# Tuning an antibody Fv against a Solirubrobacter FHA domain protein

The binder covers a mixed surface on an FHA domain-containing protein from Solirubrobacter: several strands, neighbouring loops and a helical stretch at the C-terminal end, with acidic side chains scattered among nonpolar ones. All structures here are computed, and each outcome reflects a predicted interface rather than a measured affinity.

Target: MRLSPRTTRHAVVDGAPAAGRYLEADDTLVPVMGTVTRLGRSLSADIEIDEPSVSRRHALIVRQDGQTYLLDDGSRNGTWHNGIRVDRAVLSDGDTIDLGTARLSYVEVVETETEDLRLIAA

Starting Fv: VH: QVQLVQSGAEVKKPGSSVKVSCKASGGSFRNSAISWVRQAPGQGLEWMGGILPNDGLTNYAQKFQGRVTITADESTSTAYMELSSLRSEDTAVYYCARIAYSSRSLQFWGQGTLVTVSS VL: DIVMTQSPDSLAVSLGERATINCKSSQSLFYSNTGKNRLAWYQQKPGQPPKLLIYWASNRASGVPDRFSGSGSGTDFTLTISSLQAEDVAVYYCQQRYSGRLTFGQGTKVEIK

Folding the sequences together gives this model.
């Protein structure tokens, strides 16, 4: 499965990640930036997912009031949070997201963790 | 999909060195550390050390400090582990492995490389 | 270095019965900045590399069946297989990632009784 960021602010991470929010597919990290991030097979998505089971407009990641939400955006095959089909869920670090057969993980890196990640990762 | 493919089995004499390679594909080589873990026959897993390819930072288990050197070549997406002054007790399968950030754990593993040290 | 001690070293369990493996660390693995216990469990079948089962003490990795669960906090952790299947015959390792020098438990061999 391939993630294709559509803007430079969502460009694939190169090197150890800074503090922030990310989607992970295999060992590829893509930043989740701004108030709304659109996920889907459409070229108009902020992060394009090249999987037939993914709807053109599949899901949204929305930042509101210090919380990050996963929203289904009218998908055919459903949006799944930690194995449960949802219309809406709060995302926490390490959560799994299934969009049809596309499996992603949600990652949050906190500032104090960035030094620990370098020590632990090495 | 992430794959780690290691170099083939080796037979070495005591006192020599071995260098095992680990070629990564299907992801971003620079993003996360590659660790080396060995397993002697019938024994448990033993972490040897790791490298962060982005800046070459290494960390070694105290047991192997001074004998192990871990390197990475970004142009070929390949990590290397070199163990010097080999002894018979270094006979083991040597694995490379990478973390996934969502788990912060060793999620991707190579197939293993058998290194046999015999006189 | 943080010492990881598993018990038992081996166990035999009848098909469909519960298997319980304990892991104790020489210091707390609780990382207060994230509220996570930095403990993982791995399964290793003969002739294969290890496979990640559980991370952060209780989170199942992708594709891991519901019968596997992890629990515990601080220094005491448990891996439970609620209904043992034939394909679960393996050696299980706990592993800490609290420090920059990773360490594994000695392993627990699980067999069919």
């Amino acid at each position: 499965m391939r993630l294709s960021p559509r803007t430079t602010r969502h460009a694939v991470v190169d090197g150890a990640p800074a503090a922030g929010r990310y989607l992970e597919a295999d060992d590829t990290l893509v930043p989740v930036m701004g108030t709304v991030t659109r996920l889907g097979r459409s070229l108009s998505a902020d992060i394009e997912i090249d999987e037939p089971s993914v709807s053109r407009r599949h899901a949204l990641i929305v930042r509101q009031d210090g919380q990050t939400y996963l929203l289904d955006d009218g998908s055919r095959n459903g949006t799944w949070h930690n194995g449960i089909r949802v219309d809406r869920a709060v995302l926490s670090d390490g959560d799994t997201i299934d969009l049809g057969t596309a499996r992603l993980s949600y990652v949050e890196v906190v500032e104090t963790e960035t030094e620990d990640l370098r020590l632990i990762a090495a | 999909q992430v794959q780690l493919v290691q170099s083939g089995a080796e037979v070495k004499k005591p006192g020599s060195s071995v260098k095992v390679s680990c070629k990564a594909s299907g992801g971003s080589f620079r993003n996360s550390a590659i660790s080396w873990v060995r397993q002697a026959p019938g024994q448990g897993l033993e972490w040897m050390g790791g490298i962060l390819p982005n800046d070459g930072l290494t960390n070694y288990a105290q047991k192997f400090q001074g004998r192990v050197t871990i390197t990475a070549d970004e142009s070929t997406s390949t990590a290397y582990m070199e163990l010097s002054s080999l002894r018979s007790e270094d006979t083991a399968v040597y694995y490379c492995a990478r973390i996934a950030y969502s788990s912060r754990s060793l999620q991707f593993w190579g197939q293993g490389t058998l290194v046999t040290v015999s006189s | 270095d943080i010492v990881m001690t598993q018990s038992p070293d081996s166990l035999a369990v009848s098909l469909g019965e519960r298997a319980t493996i304990n892991c104790k660390s020489s210091q707390s693995l609780f990382y207060s900045n994230t509220g996570k216990n930095r403990l993982a469990w791995y399964q290793q079948k003969p002739g294969q590399p290890p496979k990640l089962l559980i991370y952060w003490a209780s989170n199942r990795a992708s594709g891991v069946p519901d019968r596997f669960s992890g629990s515990g906090s601080g220094t005491d952790f448990t891996l439970t297989i609620s209904s043992l299947q034939a394909e679960d015959v393996a050696v299980y390792y706990c592993q800490q990632r609290y420090s920059g020098r990773l360490t594994f438990g000695q392993g627990t061999k699980v067999e069919i009784k």

Numbering is sequential along each chain. Binder residues carry VH or VL; all others belong to the target. Each design is built on and compared with the baseline, the best design so far.

## CDR-H3 and its neighbours

What does VH p.Tyr101Asp / VL p.Gly100Thr do to the starting design?

Result: Predicted affinity falls sharply, and the model cannot place the binder reliably. In the baseline, VH Tyr101 rests against Pro17, Leu29, Val107 and Leu117 while its backbone hydrogen-bonds to Glu24. A short, charged aspartate probably suits this oily patch badly, though the change at VL Gly100, which grazes Leu119 and Ile120, may contribute.

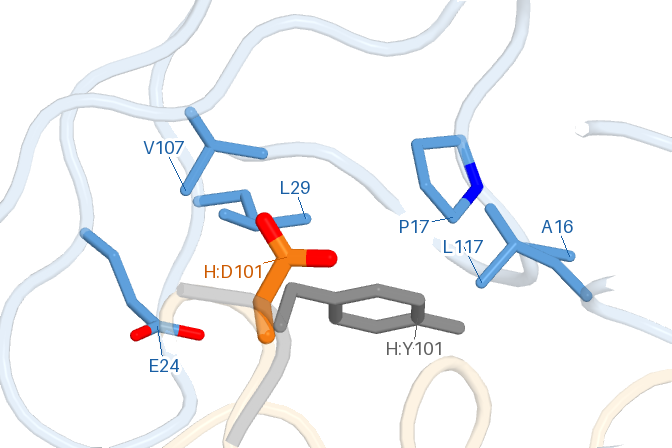
VH p.Tyr101Asp, laid onto the earlier pose, beside Pro17, Glu24, Leu29, Val107 and Leu117, with the old side chain gray, the new one orange and target residues blue. Here and below, any dashes link polar atoms that lie close in one sampled model; the text counts only contacts that most of the models share.

How does VH p.Ile99Gln / p.Ser102Leu fare?

Result: It ranks far lower, with no dependable pose. VH Ser102 hydrogen-bonds to Glu24 through both backbone and side chain, and leucine has no hydroxyl to offer. VH Ile99 only brushes Ala121, but either change could be responsible.

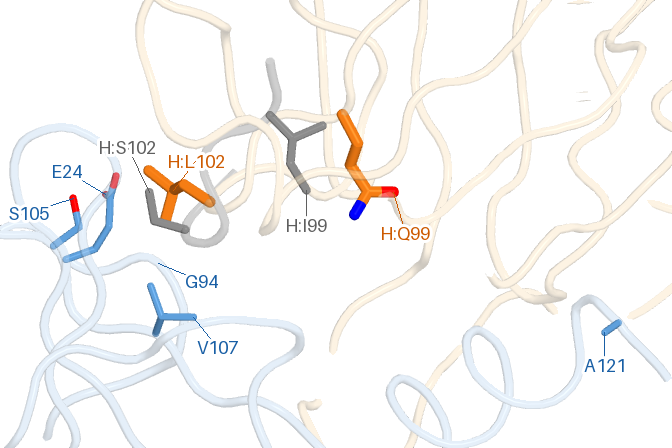
VH p.Ile99Gln / p.Ser102Leu with Glu24, Val107 and Ala121.

What follows from VH p.Leu52Ile / p.Arg104Lys, which keeps the chemical class of both residues?

Result: This is a much poorer predicted binder, and its placement is uncertain. VH Arg104 forms salt bridges with Asp93 and Glu113 and hydrogen-bonds to the Glu108 backbone. Lysine keeps the charge but offers fewer hydrogen-bond donors. The new branching at VH position 52, near Ala16 and Arg118, may also matter.

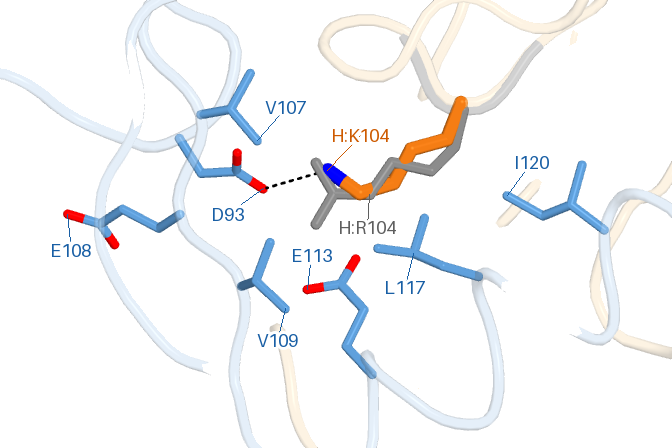
VH p.Arg104Lys with Asp93, Glu108 and Glu113.

And VH p.Ile51Thr / p.Arg104Gly?

Result: By the model, it is far less likely to bind, and no trustworthy pose emerges. Glycine removes the side chain spanning Asp93 and Glu113. That seems a greater loss than the light touch of VH Ile51 on Ala121 and Ala122, though the two are not separated.

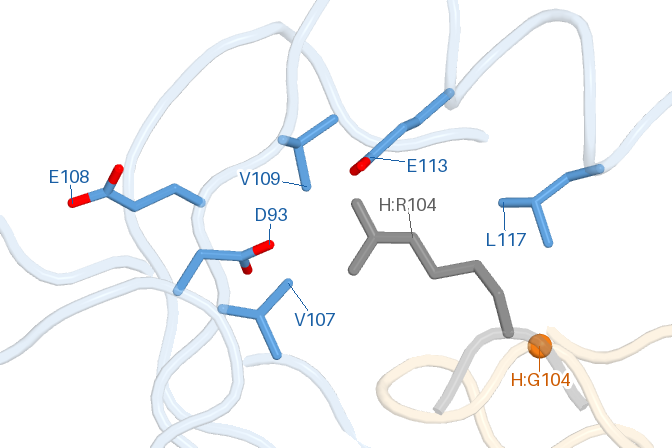
VH p.Arg104Gly with Asp93, Glu108 and Glu113.

## CDR-H3 and CDR-L1

Where does VH p.Phe108Ser / VL p.Asn33Asp rank?

Result: It ranks higher and becomes the baseline. VH position 108 gives up its contact with Asp26, while VL Asp33 keeps the hydrogen bond to Thr112 and also nestles against it. Elsewhere, VH Arg104 gains Leu117 and VL Arg97 bonds to the Ile120 backbone, although VH Ser28 loses its bond to Asp27. Neither change can take sole credit.

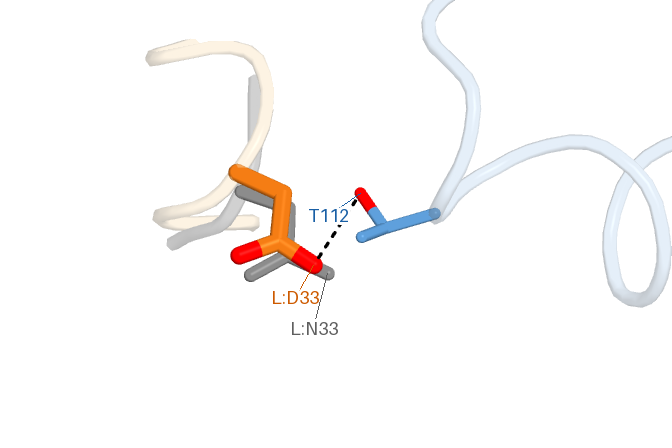
VL p.Asn33Asp with Thr112.

What about the adjacent pair VH p.Tyr101Pro / p.Ser102Thr?

Result: Predicted affinity drops steeply, leaving no reliable pose. Both original residues bond to Glu24. Proline lacks a backbone NH and the aromatic ring's reach, while threonine keeps a hydroxyl but adds a methyl, so the pair may distort this part of the loop.

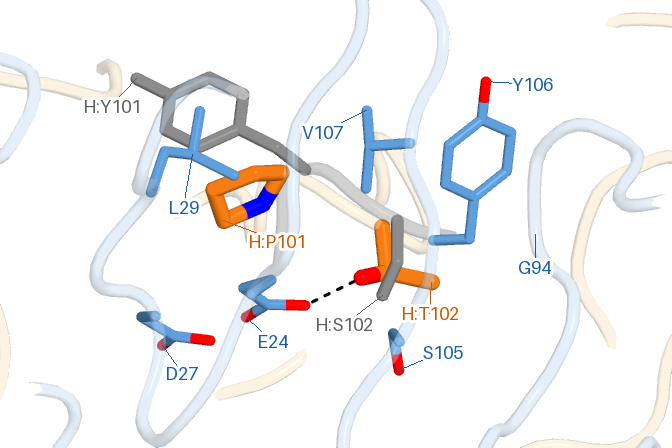
VH p.Tyr101Pro / p.Ser102Thr with Glu24, Leu29 and Val107.

How does that proline do in VH p.Tyr101Pro / VL p.Asp33Gly?

Result: The design ranks far worse. VH Pro101 lies against Glu24, Asp27 and Leu29, without the Glu24 hydrogen bond or the contacts with Pro17, Val107, Leu117 and Ala121. VL Gly33 loses the bond to Thr112. A few gains elsewhere apparently cannot compensate.

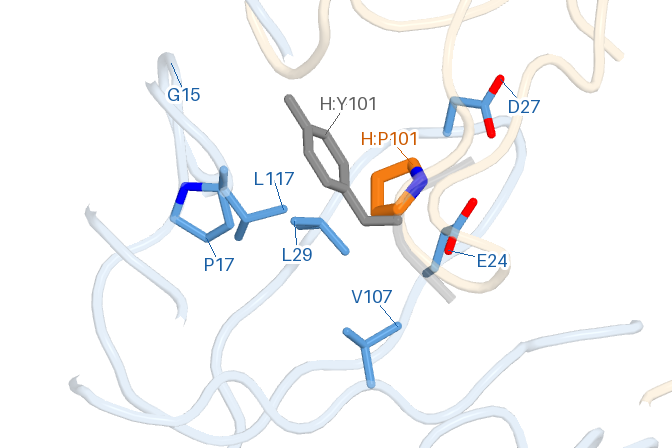
VH p.Tyr101Pro with Pro17, Glu24, Asp27, Leu29 and Leu117.

What does VH p.Ile99Lys do alone?

Result: It makes a much poorer predicted binder. VH Ile99 sits against Ile120 in the baseline, whereas lysine forms a salt bridge with Asp116 in a different pose. The charge probably fits the original nonpolar site poorly, and a new salt bridge does not ensure a better interface.

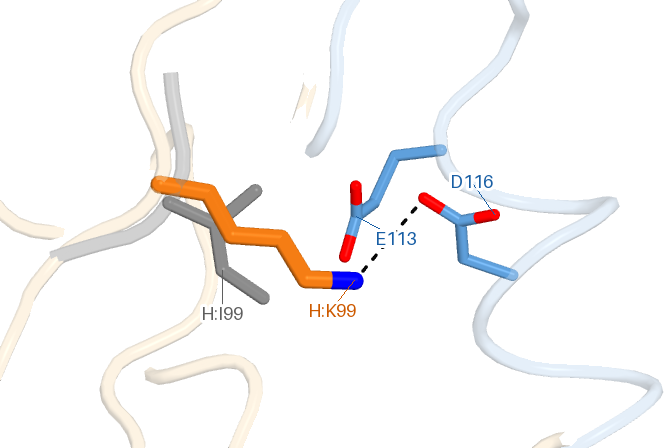
VH p.Ile99Lys with Glu113 and Asp116, the old binder laid onto the new pose.

What happens with VH p.Tyr101Pro / p.Ser108Phe, which restores a starting residue?

Result: Predicted affinity falls. Proline again trades broad nonpolar contact and a hydrogen bond for a seat by Glu24, Asp27 and Leu29, while VH Phe108 merely skims Asp27. The drop is smaller than in the other proline designs, suggesting that the accompanying change matters too.

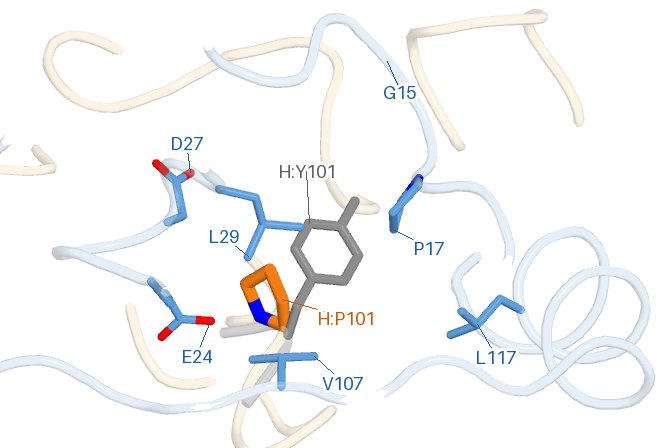
VH p.Tyr101Pro with Glu24, Asp27, Leu29 and Val107.

## The Asp93 loop and CDR-H3

How does the model judge VL p.Trp56Phe, in CDR-L2?

Result: This is a better predicted binder and the new baseline. The ring's contact shifts from Gly94 to Asp93. VL Lys36 also settles against Asp93, VL Tyr31 meets Glu113, and VL Arg97 swaps its Ile120 bond for a salt bridge with Asp116. The smaller ring may let VL sit more snugly.

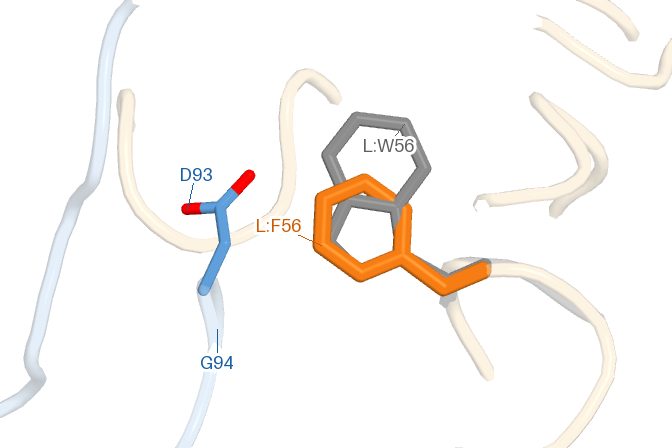
VL p.Trp56Phe with Asp93 and Gly94.

What comes of VH p.Tyr101Leu / VL p.Lys36Arg?

Result: It ranks lower. VH Leu101 keeps the tyrosine's nonpolar partners and Glu24 bond, so those contacts do not explain the decline. VL Arg36 holds the Asp93 backbone but loses lysine's bond to Ser92 and its packing against Asp93, which VL Phe56 also loses. The cost may lie there, though this is unproven.

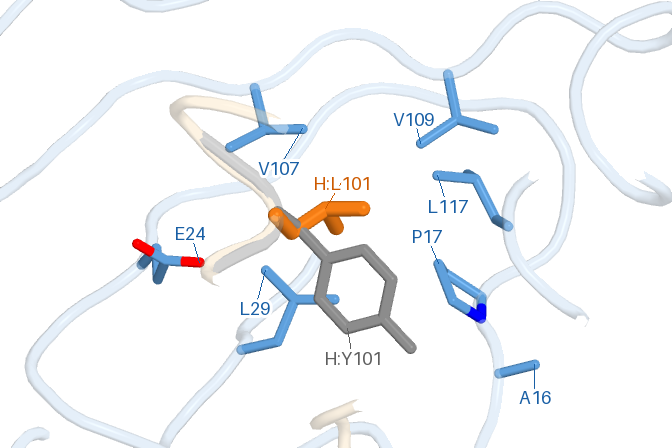
VH p.Tyr101Leu with Pro17, Glu24, Leu29, Val107 and Leu117.

Does VH p.Arg98Lys alter the prediction?

Result: Predicted affinity is essentially unchanged, and the baseline stays. Lysine reproduces both the packing and the salt bridge with Asp27, so either basic residue appears to serve.

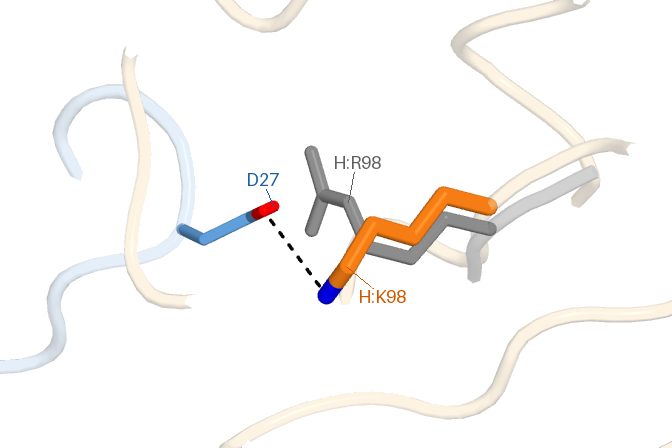
VH p.Arg98Lys with Asp27.

## The C-terminal helix and the Asp27 loop

What is the effect of VH p.Ser28Thr / VL p.Arg97Val?

Result: Predicted affinity rises, and both changes join the baseline. VH Thr28 gains a backbone hydrogen bond to Asp27, and VH Ser32 bonds there too, while VH Arg98 loses its salt bridge. VL Val97 only grazes Ile120, giving up arginine's bonds to Asp116, which VL Tyr31 now hydrogen-bonds instead. Those two salt bridges seem dispensable, although the gain cannot be assigned to one change.

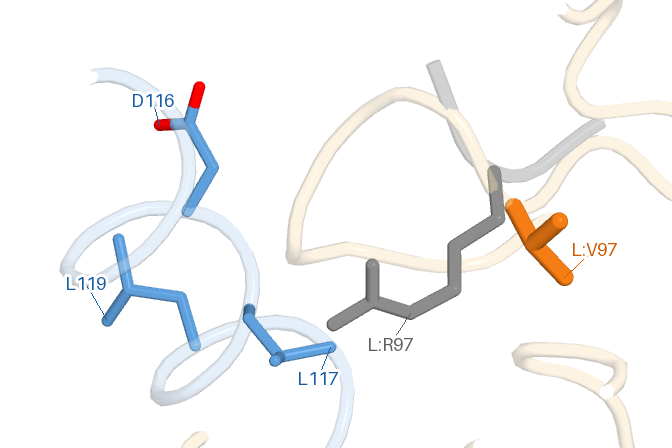
VL p.Arg97Val with Asp116, Leu117 and Leu119.

And the next position in CDR-L3, with VL p.Tyr98Ile?

Result: The design ranks about level, so it is not carried forward. Both side chains make only glancing contact with Ile120, suggesting that little depends on this ring.

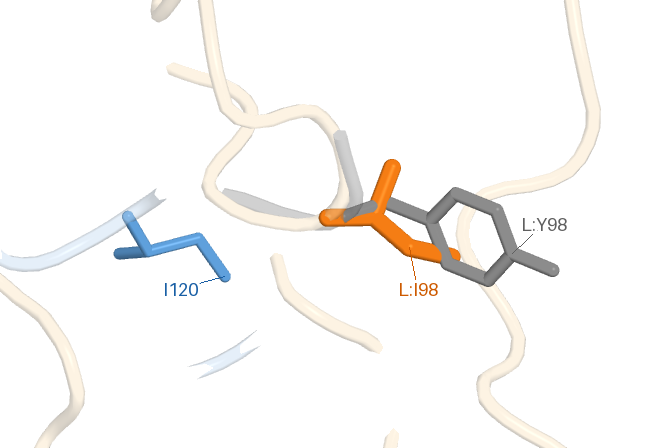
VL p.Tyr98Ile with Ile120.

How does VH p.Arg104Lys / VL p.Tyr31Ser compare?

Result: The model finds it much less likely to bind. VH Lys104 keeps both salt bridges and the Glu108 bond but loses Leu117. VL Ser31 has no lasting contact, where tyrosine lay against Glu113 and Asp116 and bonded to the latter. VH Thr28 and VH Ser32 also release Asp27. A looser hold on the helix may be the cause, with either change contributing.

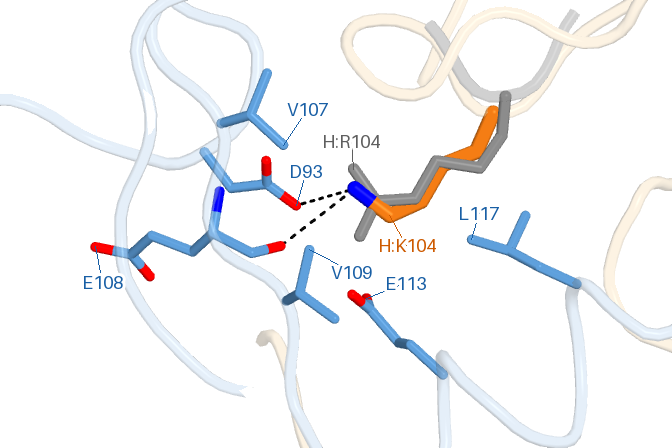
VH p.Arg104Lys with Asp93, Glu108, Glu113 and Leu117.

What does VH p.Tyr101Glu / VL p.Tyr55Arg bring?

Result: It ranks far worse, and the model settles on no credible pose. Glutamate brings charge to a nonpolar patch beside the acidic Glu24, which is probably unfavorable. The framework residue VL Tyr55, which lay against Gly94 and bonded to its backbone, is lost as well.

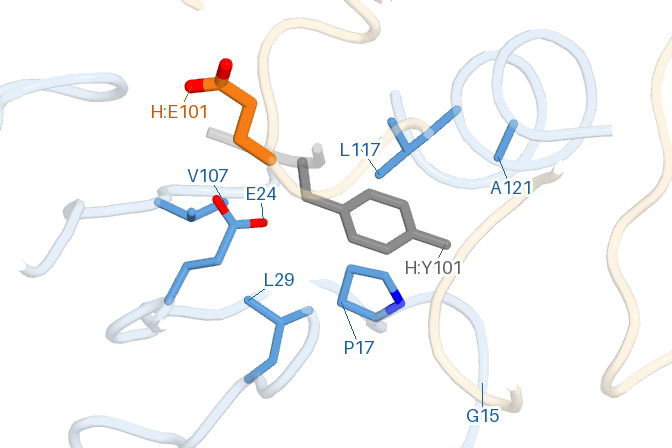
VH p.Tyr101Glu, laid onto the earlier pose, with Pro17, Glu24, Leu29, Leu117 and Ala121.

## The whole interface

The best design carries VH p.Ser28Thr / p.Phe108Ser and VL p.Asn33Asp / p.Trp56Phe / p.Arg97Val. It ranks far above the start, with a confidently predicted interface.

Final Fv: VH: QVQLVQSGAEVKKPGSSVKVSCKASGGTFRNSAISWVRQAPGQGLEWMGGILPNDGLTNYAQKFQGRVTITADESTSTAYMELSSLRSEDTAVYYCARIAYSSRSLQSWGQGTLVTVSS VL: DIVMTQSPDSLAVSLGERATINCKSSQSLFYSDTGKNRLAWYQQKPGQPPKLLIYFASNRASGVPDRFSGSGSGTDFTLTISSLQAEDVAVYYCQQVYSGRLTFGQGTKVEIK

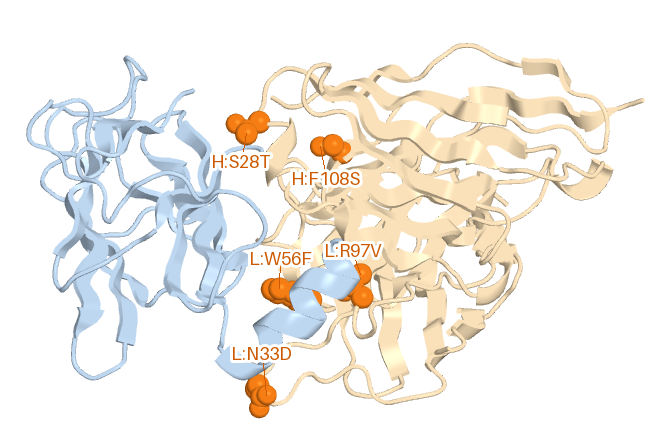
The final complex, with the target pale blue, the binder pale orange and side chains that differ from the start as orange spheres.

The predictions favor keeping the centre of CDR-H3: tyrosine at VH 101 over Pro17, Leu29 and Leu117, serine at VH 102 bonding to Glu24, and arginine at VH 104 spanning Asp93 and Glu113. Every design replacing one of these ranks lower, though always alongside a second change. VH 99 is best left nonpolar against Ile120.

Around that centre, the model favors phenylalanine over tryptophan at VL 56 and lysine at VL 36 by Asp93, tyrosine at VL 31 against the helix, and hydrogen-bonding partners for Asp27 and Thr112. VH 98 accepts lysine and VL 98 accepts isoleucine. The predictions argue against acids or proline at VH 101, lysine at VH 99, and pursuing salt bridges at the expense of nonpolar fit.